The target is a DUF2007 domain-containing protein from Flavobacteriaceae.

Target sequence: MIDSEKYTKIYSGTQVTVILLKGLLEEAYIPYIEKNEQNSGVIAGFVGGTESTIALSVLGRDLDKAKGIVAEYENGIAKN

Starting nanobody, numbered sequentially along the chain: QVQLVESGGGLVQPGGSLRLSCAASGSISSLYLVGWYRQAPGEQRESVASMTRRGRIAYADSVKGRFTISRDNAKNTVALQMNSLKPEDTAVYYCHALPFENGRLEHYWGQGTQVTVSS

Predicted starting complex, target first:
Amino acid sequence: MIDSEKYTKIYSGTQVTVILLKGLLEEAYIPYIEKNEQNSGVIAGFVGGTESTIALSVLGRDLDKAKGIVAEYENGIAKN
Amino acid sequence: QVQLVESGGGLVQPGGSLRLSCAASGSISSLYLVGWYRQAPGEQRESVASMTRRGRIAYADSVKGRFTISRDNAKNTVALQMNSLKPEDTAVYYCHALPFENGRLEHYWGQGTQVTVSS
């Protein structure tokens, strides 16, 4: 069950992609939060020069629409 | 309809510089979301630099401090200044635009320009 007032992660990746997705969410009037997941790289190995990973989350009520935006973005990137 | 044309690629020595340019044609009032991607043979296409409509900029960690993305709205162009080039930067570089139209994402890609960094 998805709580409409609870933030759920929709994307985790690099800052270059994250700022584009933030722009798309803002255009769709979807509030979001972002978290630096530097510790995720630490859990997978020791702290070092791994590229930063940023998670984006939206409220449960926006989840389907936000996941659609991410999917459309990713599908366009995958089609060379 | 938007057409993107990259230029400025070529062969350069390690440590050298290149400036890529992406000219947009057609009816572009502004590019919301623009970026440069690159793809080396046998590798996934990776995002190198991005800029939002409001001018937020991000770079892949591998190019930060060496590459600079910029936009010239008067010339309807986006540029990527690449300094301190390394053999690892060898790839086809693509210009990418995501206009906000009709609530749908439309991806526009250029044809790509080859950058080769070799001694």
């Amino acid at each position: 069950m998805i709580d409409s007032e609870k933030y759920t992660k929709i994307y985790s990746g690099t800052q270059v992609t994250v700022i584009l997705l933030k722009g798309l969410l803002e255009e769709a009037y979807i509030p979001y939060i972002e978290k630096n997941e530097q510790n995720s790289g630490v859990i997978a190995g020791f702290v070092g020069g791994t590229e930063s990973t940023i998670a984006l989350s939206v409220l449960g009520r926006d989840l389907d629409k936000a996941k659609g935006i991410v999917a459309e973005y990713e599908n366009g990137i995958a089609k060379n | 309809q938007v057409q993107l044309v990259e230029s400025g690629g070529g062969l350069v020595q390690p440590g050298g510089s290149l400036r890529l340019s992406c000219a947009a044609s057609g009816s572009i009032s502004s590019l919301y979301l623009v970026g440069w991607y690159r793809q080396a043979p046998g590798e996934q296409r990776e995002s190198v630099a991005s800029m939002t409509r409001r001018g937020r900029i991000a770079y892949a960690d591998s190019v930060k401090g060496r590459f600079t993305i910029s936009r010239d709205n008067a010339k309807n162009t986006v540029a990527l200044q690449m300094n301190s080039l390394k053999p690892e930067d060898t790839a086809v570089y693509y210009c990418h635009a995501l206009p906000f139209e009709n609530g749908r994402l439309e991806h526009y890609w250029g044809q790509g320009t080859q950058v080769t960094v070799s001694s």

All structures and effects on binding here are computed predictions, untested by experiment.

Q: What do S50R in CDR2 and L105F in CDR3 do to the starting nanobody, the first reference?

A: Computed binding goes down, and the reference stays. Binder Ser50 hydrogen-bonds to the backbone of target Val16 and touches Leu20, while binder Leu105 rests against target Leu24 and Glu72. The mutant cannot be placed reliably, leaving its contacts unknown.

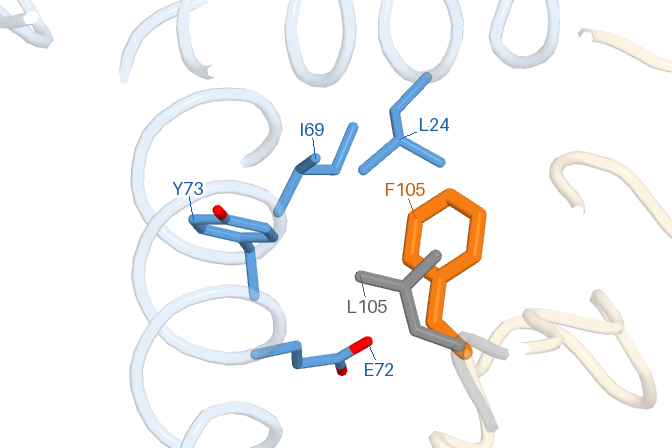
L105F beside target Leu24, Glu72 and Tyr73, with the old side chain gray, the new one orange and target residues blue. Dashes in these pictures mark polar contacts in a single prediction; the discussion ignores those that don't recur across predictions.

Q: How does a mutant with S50A and R56G, both in CDR2, fare?

A: Computed binding is about level, so neither is kept. Ala50 still touches target Leu20 but loses the hydrogen bond. Gly56 gives up a salt bridge to target Glu26 and most contact with Ile19. Removing a positive charge near target Lys22 may offset these losses.

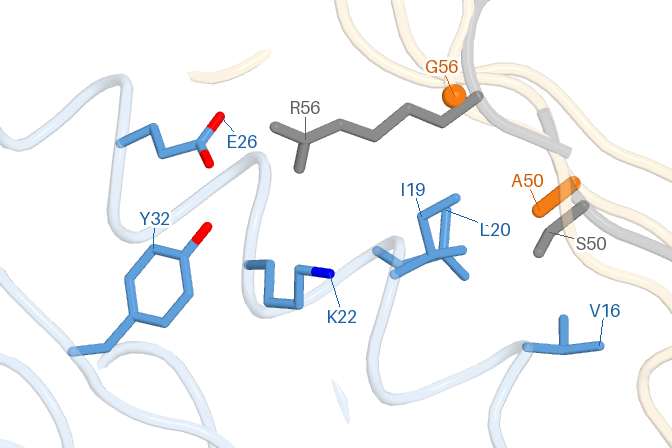
R56G and S50A with target Val16, Ile19, Leu20, Lys22 and Glu26.

Q: What does S50R do alone?

A: Computed binding goes down, and the change is dropped. Again no dependable pose emerges. Arginine is probably too large for the space serine occupies against target Val16 and Leu20.

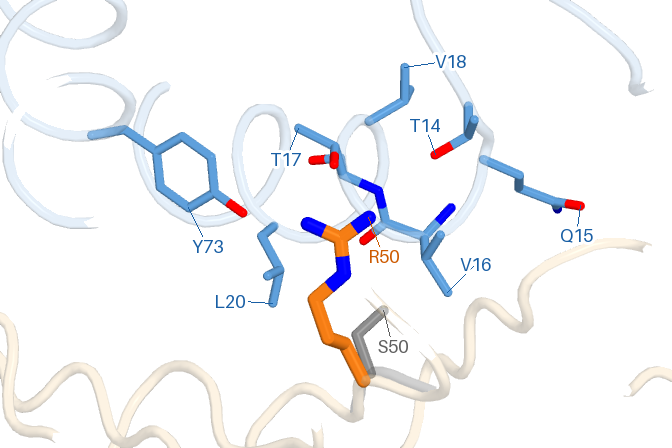
S50R, laid onto the reference pose, near target Val16 and Leu20.

Q: What about R56L with the CDR3 changes F100N and L105Y?

A: This mutant lowers computed binding and is set aside. Leucine cannot replace Arg56's salt bridge to target Glu26, tyrosine adds bulk near target Leu24, and Phe100 has no consistent contact to lose. Without a reliable pose, the cause remains open.

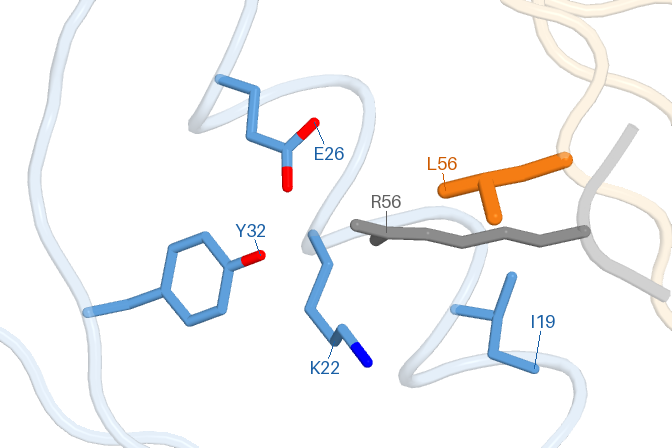
R56L with target Ile19, Lys22 and Glu26.

Q: What follows from L33A in CDR1?

A: Computed binding goes up, making this the reference. Leu33 lies against target Leu20 and Leu24, whereas alanine only grazes Leu20. Neighboring binder Tyr32 now meets target Leu20 and hydrogen-bonds to the backbone of both leucines. The smaller side chain may let it settle against that helix.

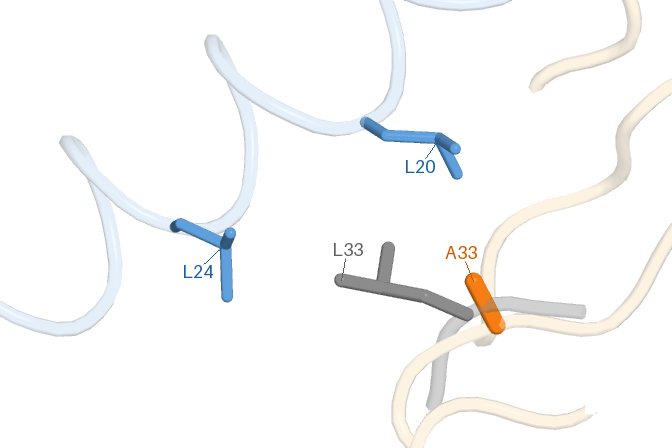
L33A with target Leu20 and Leu24.

Q: How do S50T and, in CDR3, G103R compare?

A: Computed binding hardly moves, and the reference stands. Thr50 trades serine's hydrogen bond for nonpolar contact across target Val16, Ile19 and Leu20, perhaps an even exchange. Position 103 only brushes target Glu72 with either residue.

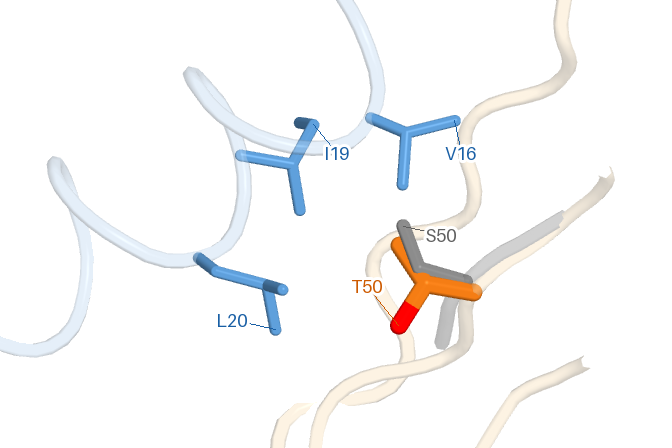
S50T with target Val16, Ile19 and Leu20.

Q: What happens with E101I in CDR3?

A: Computed binding rises, and the change is carried forward. Neither residue contacts the target consistently. Binder Tyr32 gains contact with target Glu27 as binder Phe100 loses it, and hydrogen bonds to target Gly23 and Glu72 disappear. These shifts do not explain the gain, though shedding negative charge may suit a glutamate-rich site.

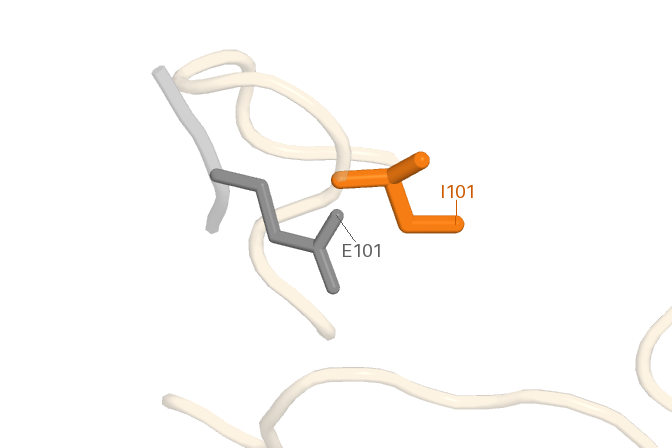
E101I, with the old binder laid onto the new pose and no target residue close enough to draw.

Q: What do Y32F in CDR1 and F100I and H107F in CDR3 do together?

A: They bring computed binding down and are not kept. Without a hydroxyl, Phe32 loses the hydrogen bonds to the backbone of target Leu20 and Leu24. Phe107 retains histidine's packing but not its bond to the backbone of target Tyr73. Position 100 loses its faint contact with target Leu24 and Glu27.

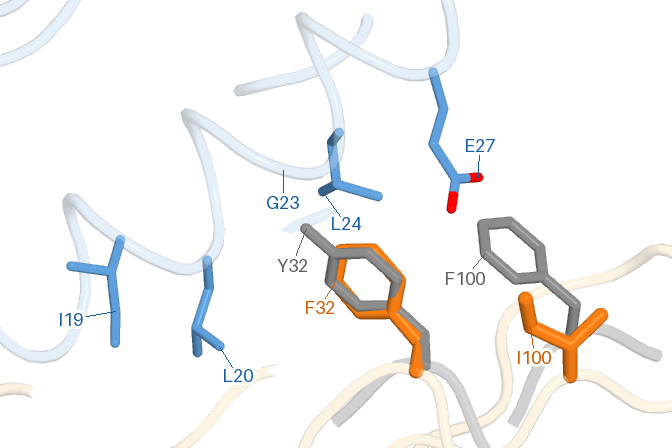
Y32F and F100I with target Leu20, Gly23, Leu24 and Glu27.

Q: And Y32F with H107F, leaving Phe100 in place?

A: Computed binding again falls below the reference, which stays, so the drop does not require F100I. Both rings still lie against the target, but the same hydrogen bonds vanish. That may be costly in this setting, although neither change is isolated.

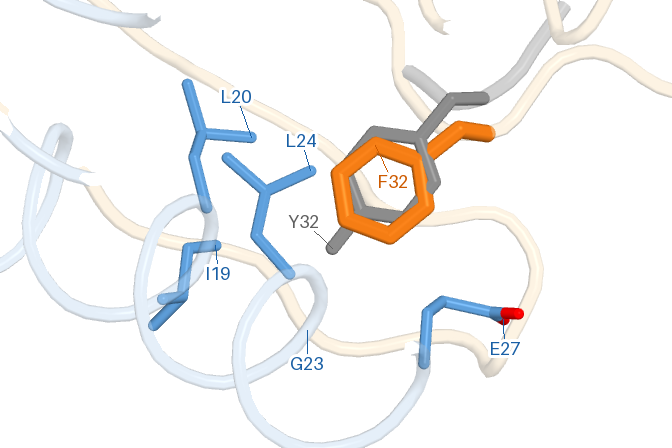
Y32F with target Leu20, Gly23 and Leu24.

Q: What if H107F comes with R54K in CDR2 and P99D in CDR3?

A: Computed binding goes up, and all three enter the reference. Phe107 keeps contact with target Tyr73, Gly76 and Ile77 without histidine's hydrogen bond. Lys54 just reaches target Glu26, where arginine has no steady contact, and position 99 has none before or after. Binder Leu98 gains packing against target Tyr73, as does binder Ser50 against target Ile19. This may help, but no single change can be credited.

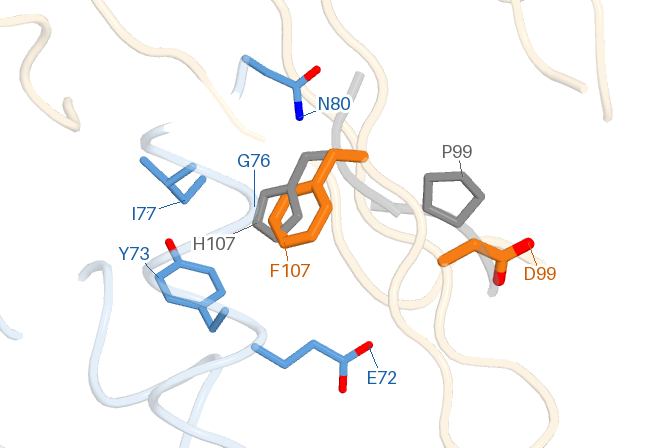
H107F and P99D with target Tyr73, Gly76 and Ile77.

Q: How do the CDR2 changes R53N and A58T fare?

A: Computed binding drops sharply, and both are discarded. Neutral Asn53 loses arginine's salt bridge to target Glu27. Thr58 touches target Gln15, Val16 and Ile19 as alanine does, but binder Ser50 and Thr52 lose contact with Ile19, and Ser50 loses its hydrogen bond. Lost charge pairing, crowding or both could be responsible.

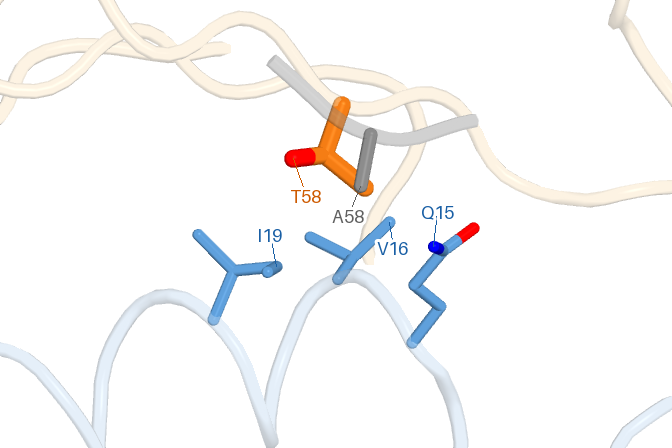
A58T with target Gln15, Val16 and Ile19.

Q: What does Y59E in CDR2 do?

A: It leaves computed binding essentially unchanged and is not adopted. Either side chain only skims target Val16, suggesting that this position contributes little.

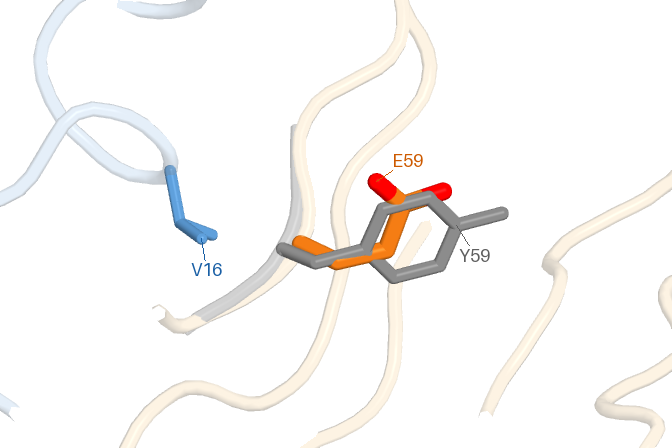
Y59E with target Val16.

Q: What is the effect of L105H?

A: Computed binding goes far down, so leucine stays. Histidine still touches target Leu24 and hydrogen-bonds to Glu72, but loses Tyr73. Binder Leu98 also loses target Tyr73, and binder Tyr32 lets go of target Leu20. A polar ring seems poorly suited to this largely nonpolar patch.

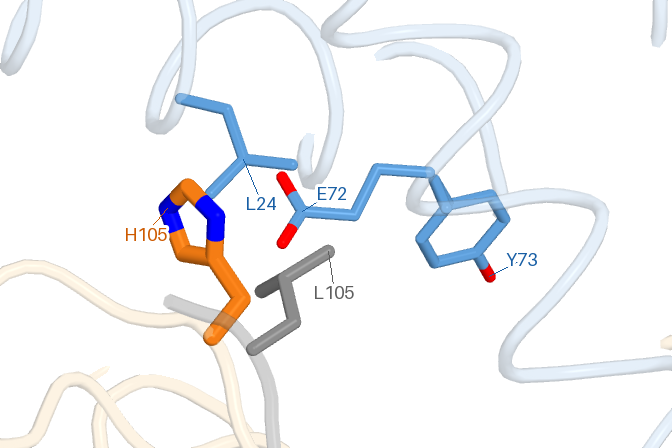
L105H with target Leu24, Glu72 and Tyr73.

Q: What comes of R56Y with the reversal F107H?

A: Computed binding holds about steady, and the reference remains. Tyr56 replaces the salt bridge to target Glu26 with a hydrogen bond and removes the like charge near Lys22. His107 bonds to the backbone of target Glu72 and Tyr73, while binder Ser50 loses its bond to target Val16. Gains and losses may cancel.

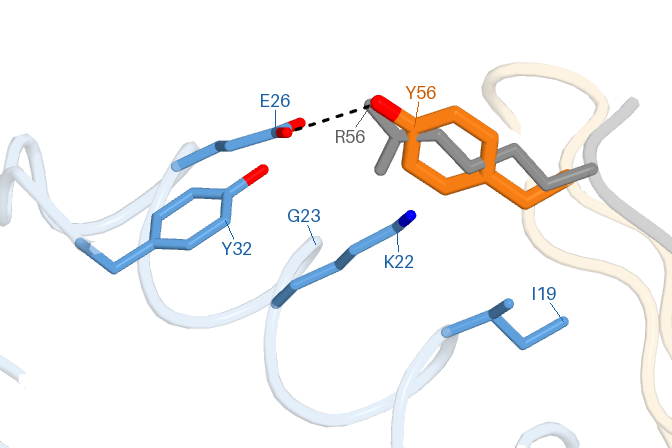
R56Y with target Ile19, Lys22 and Glu26.

Q: How about T52G in CDR2 with G103K and R104W in CDR3?

A: There is little difference in computed binding, and none is kept. Gly52 loses most of threonine's contact with target Ile19, while binder Ala33 gains packing against target Leu20, possibly compensating. Positions 103 and 104 only graze target Glu72, before and after.

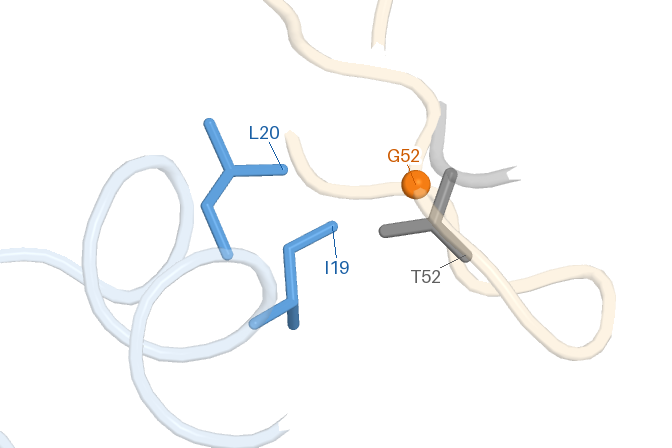
T52G with target Ile19 and Leu20.

Q: What do Y32F and F100I do in the present reference?

A: Computed binding goes up, and both are kept. Phe32 stays against target Gly23 and Leu24 but loses its hydrogen bonds and its contact with Leu20. Ile100 meets target Leu24 and Glu27, as Phe100 does. The contacts do not explain the gain. This mutant differs from the earlier Y32F, F100I, H107F mutant only by R54K and P99D, suggesting that the surrounding sequence matters.

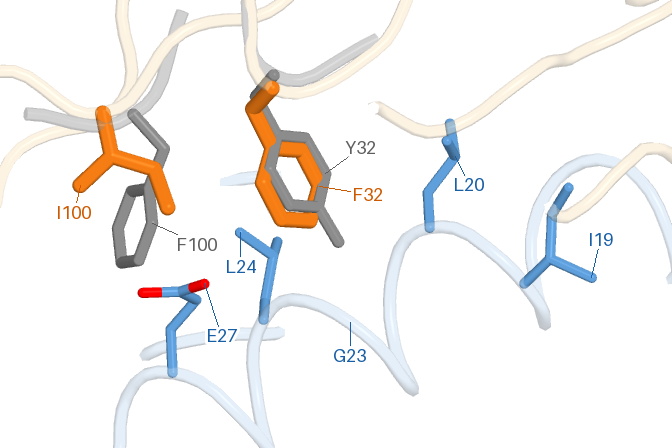
Y32F and F100I beside target Leu20, Gly23, Leu24 and Glu27.

That mutant is the best overall, with computed binding far above the start. It carries Y32F, L33A, R54K, P99D, F100I, E101I and H107F.

Final sequence: QVQLVESGGGLVQPGGSLRLSCAASGSISSLFAVGWYRQAPGEQRESVASMTRKGRIAYADSVKGRFTISRDNAKNTVALQMNSLKPEDTAVYYCHALDIINGRLEFYWGQGTQVTVSS

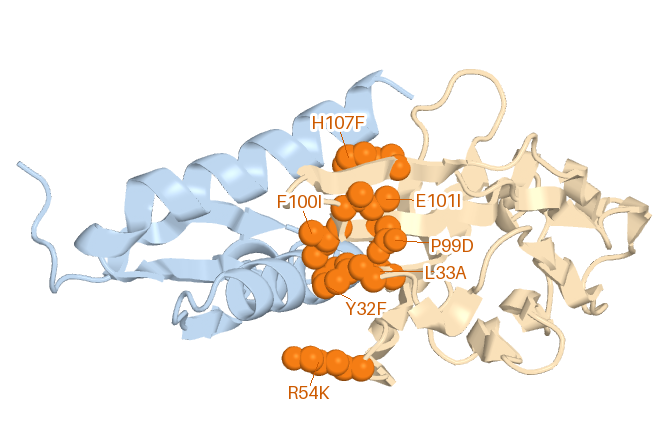
The final complex, with the target pale blue, the binder pale orange and side chains that differ from the start as orange spheres.

The predictions favor a binder that covers this target's helices with nonpolar side chains: Phe32, Ile100 and Leu105 around target Leu24, and Leu98, Leu105 and Phe107 around target Tyr73. Small residues suit binder positions 33, 50 and 58, by target Val16, Ile19 and Leu20. Positive Arg53, Lys54 and Arg56 pair with target Glu27 and Glu26, though position 56 appears replaceable, and isoleucine is favored over glutamate at 101. Binder framework residues Tyr37, Arg45 and Asp61 add hydrogen bonds, but their importance is untested.

The predictions disfavor arginine at 50, histidine at 105, and R53N combined with A58T. They favor phenylalanine at 32 and 107 only in certain combinations, so those changes are best judged with the rest of the sequence.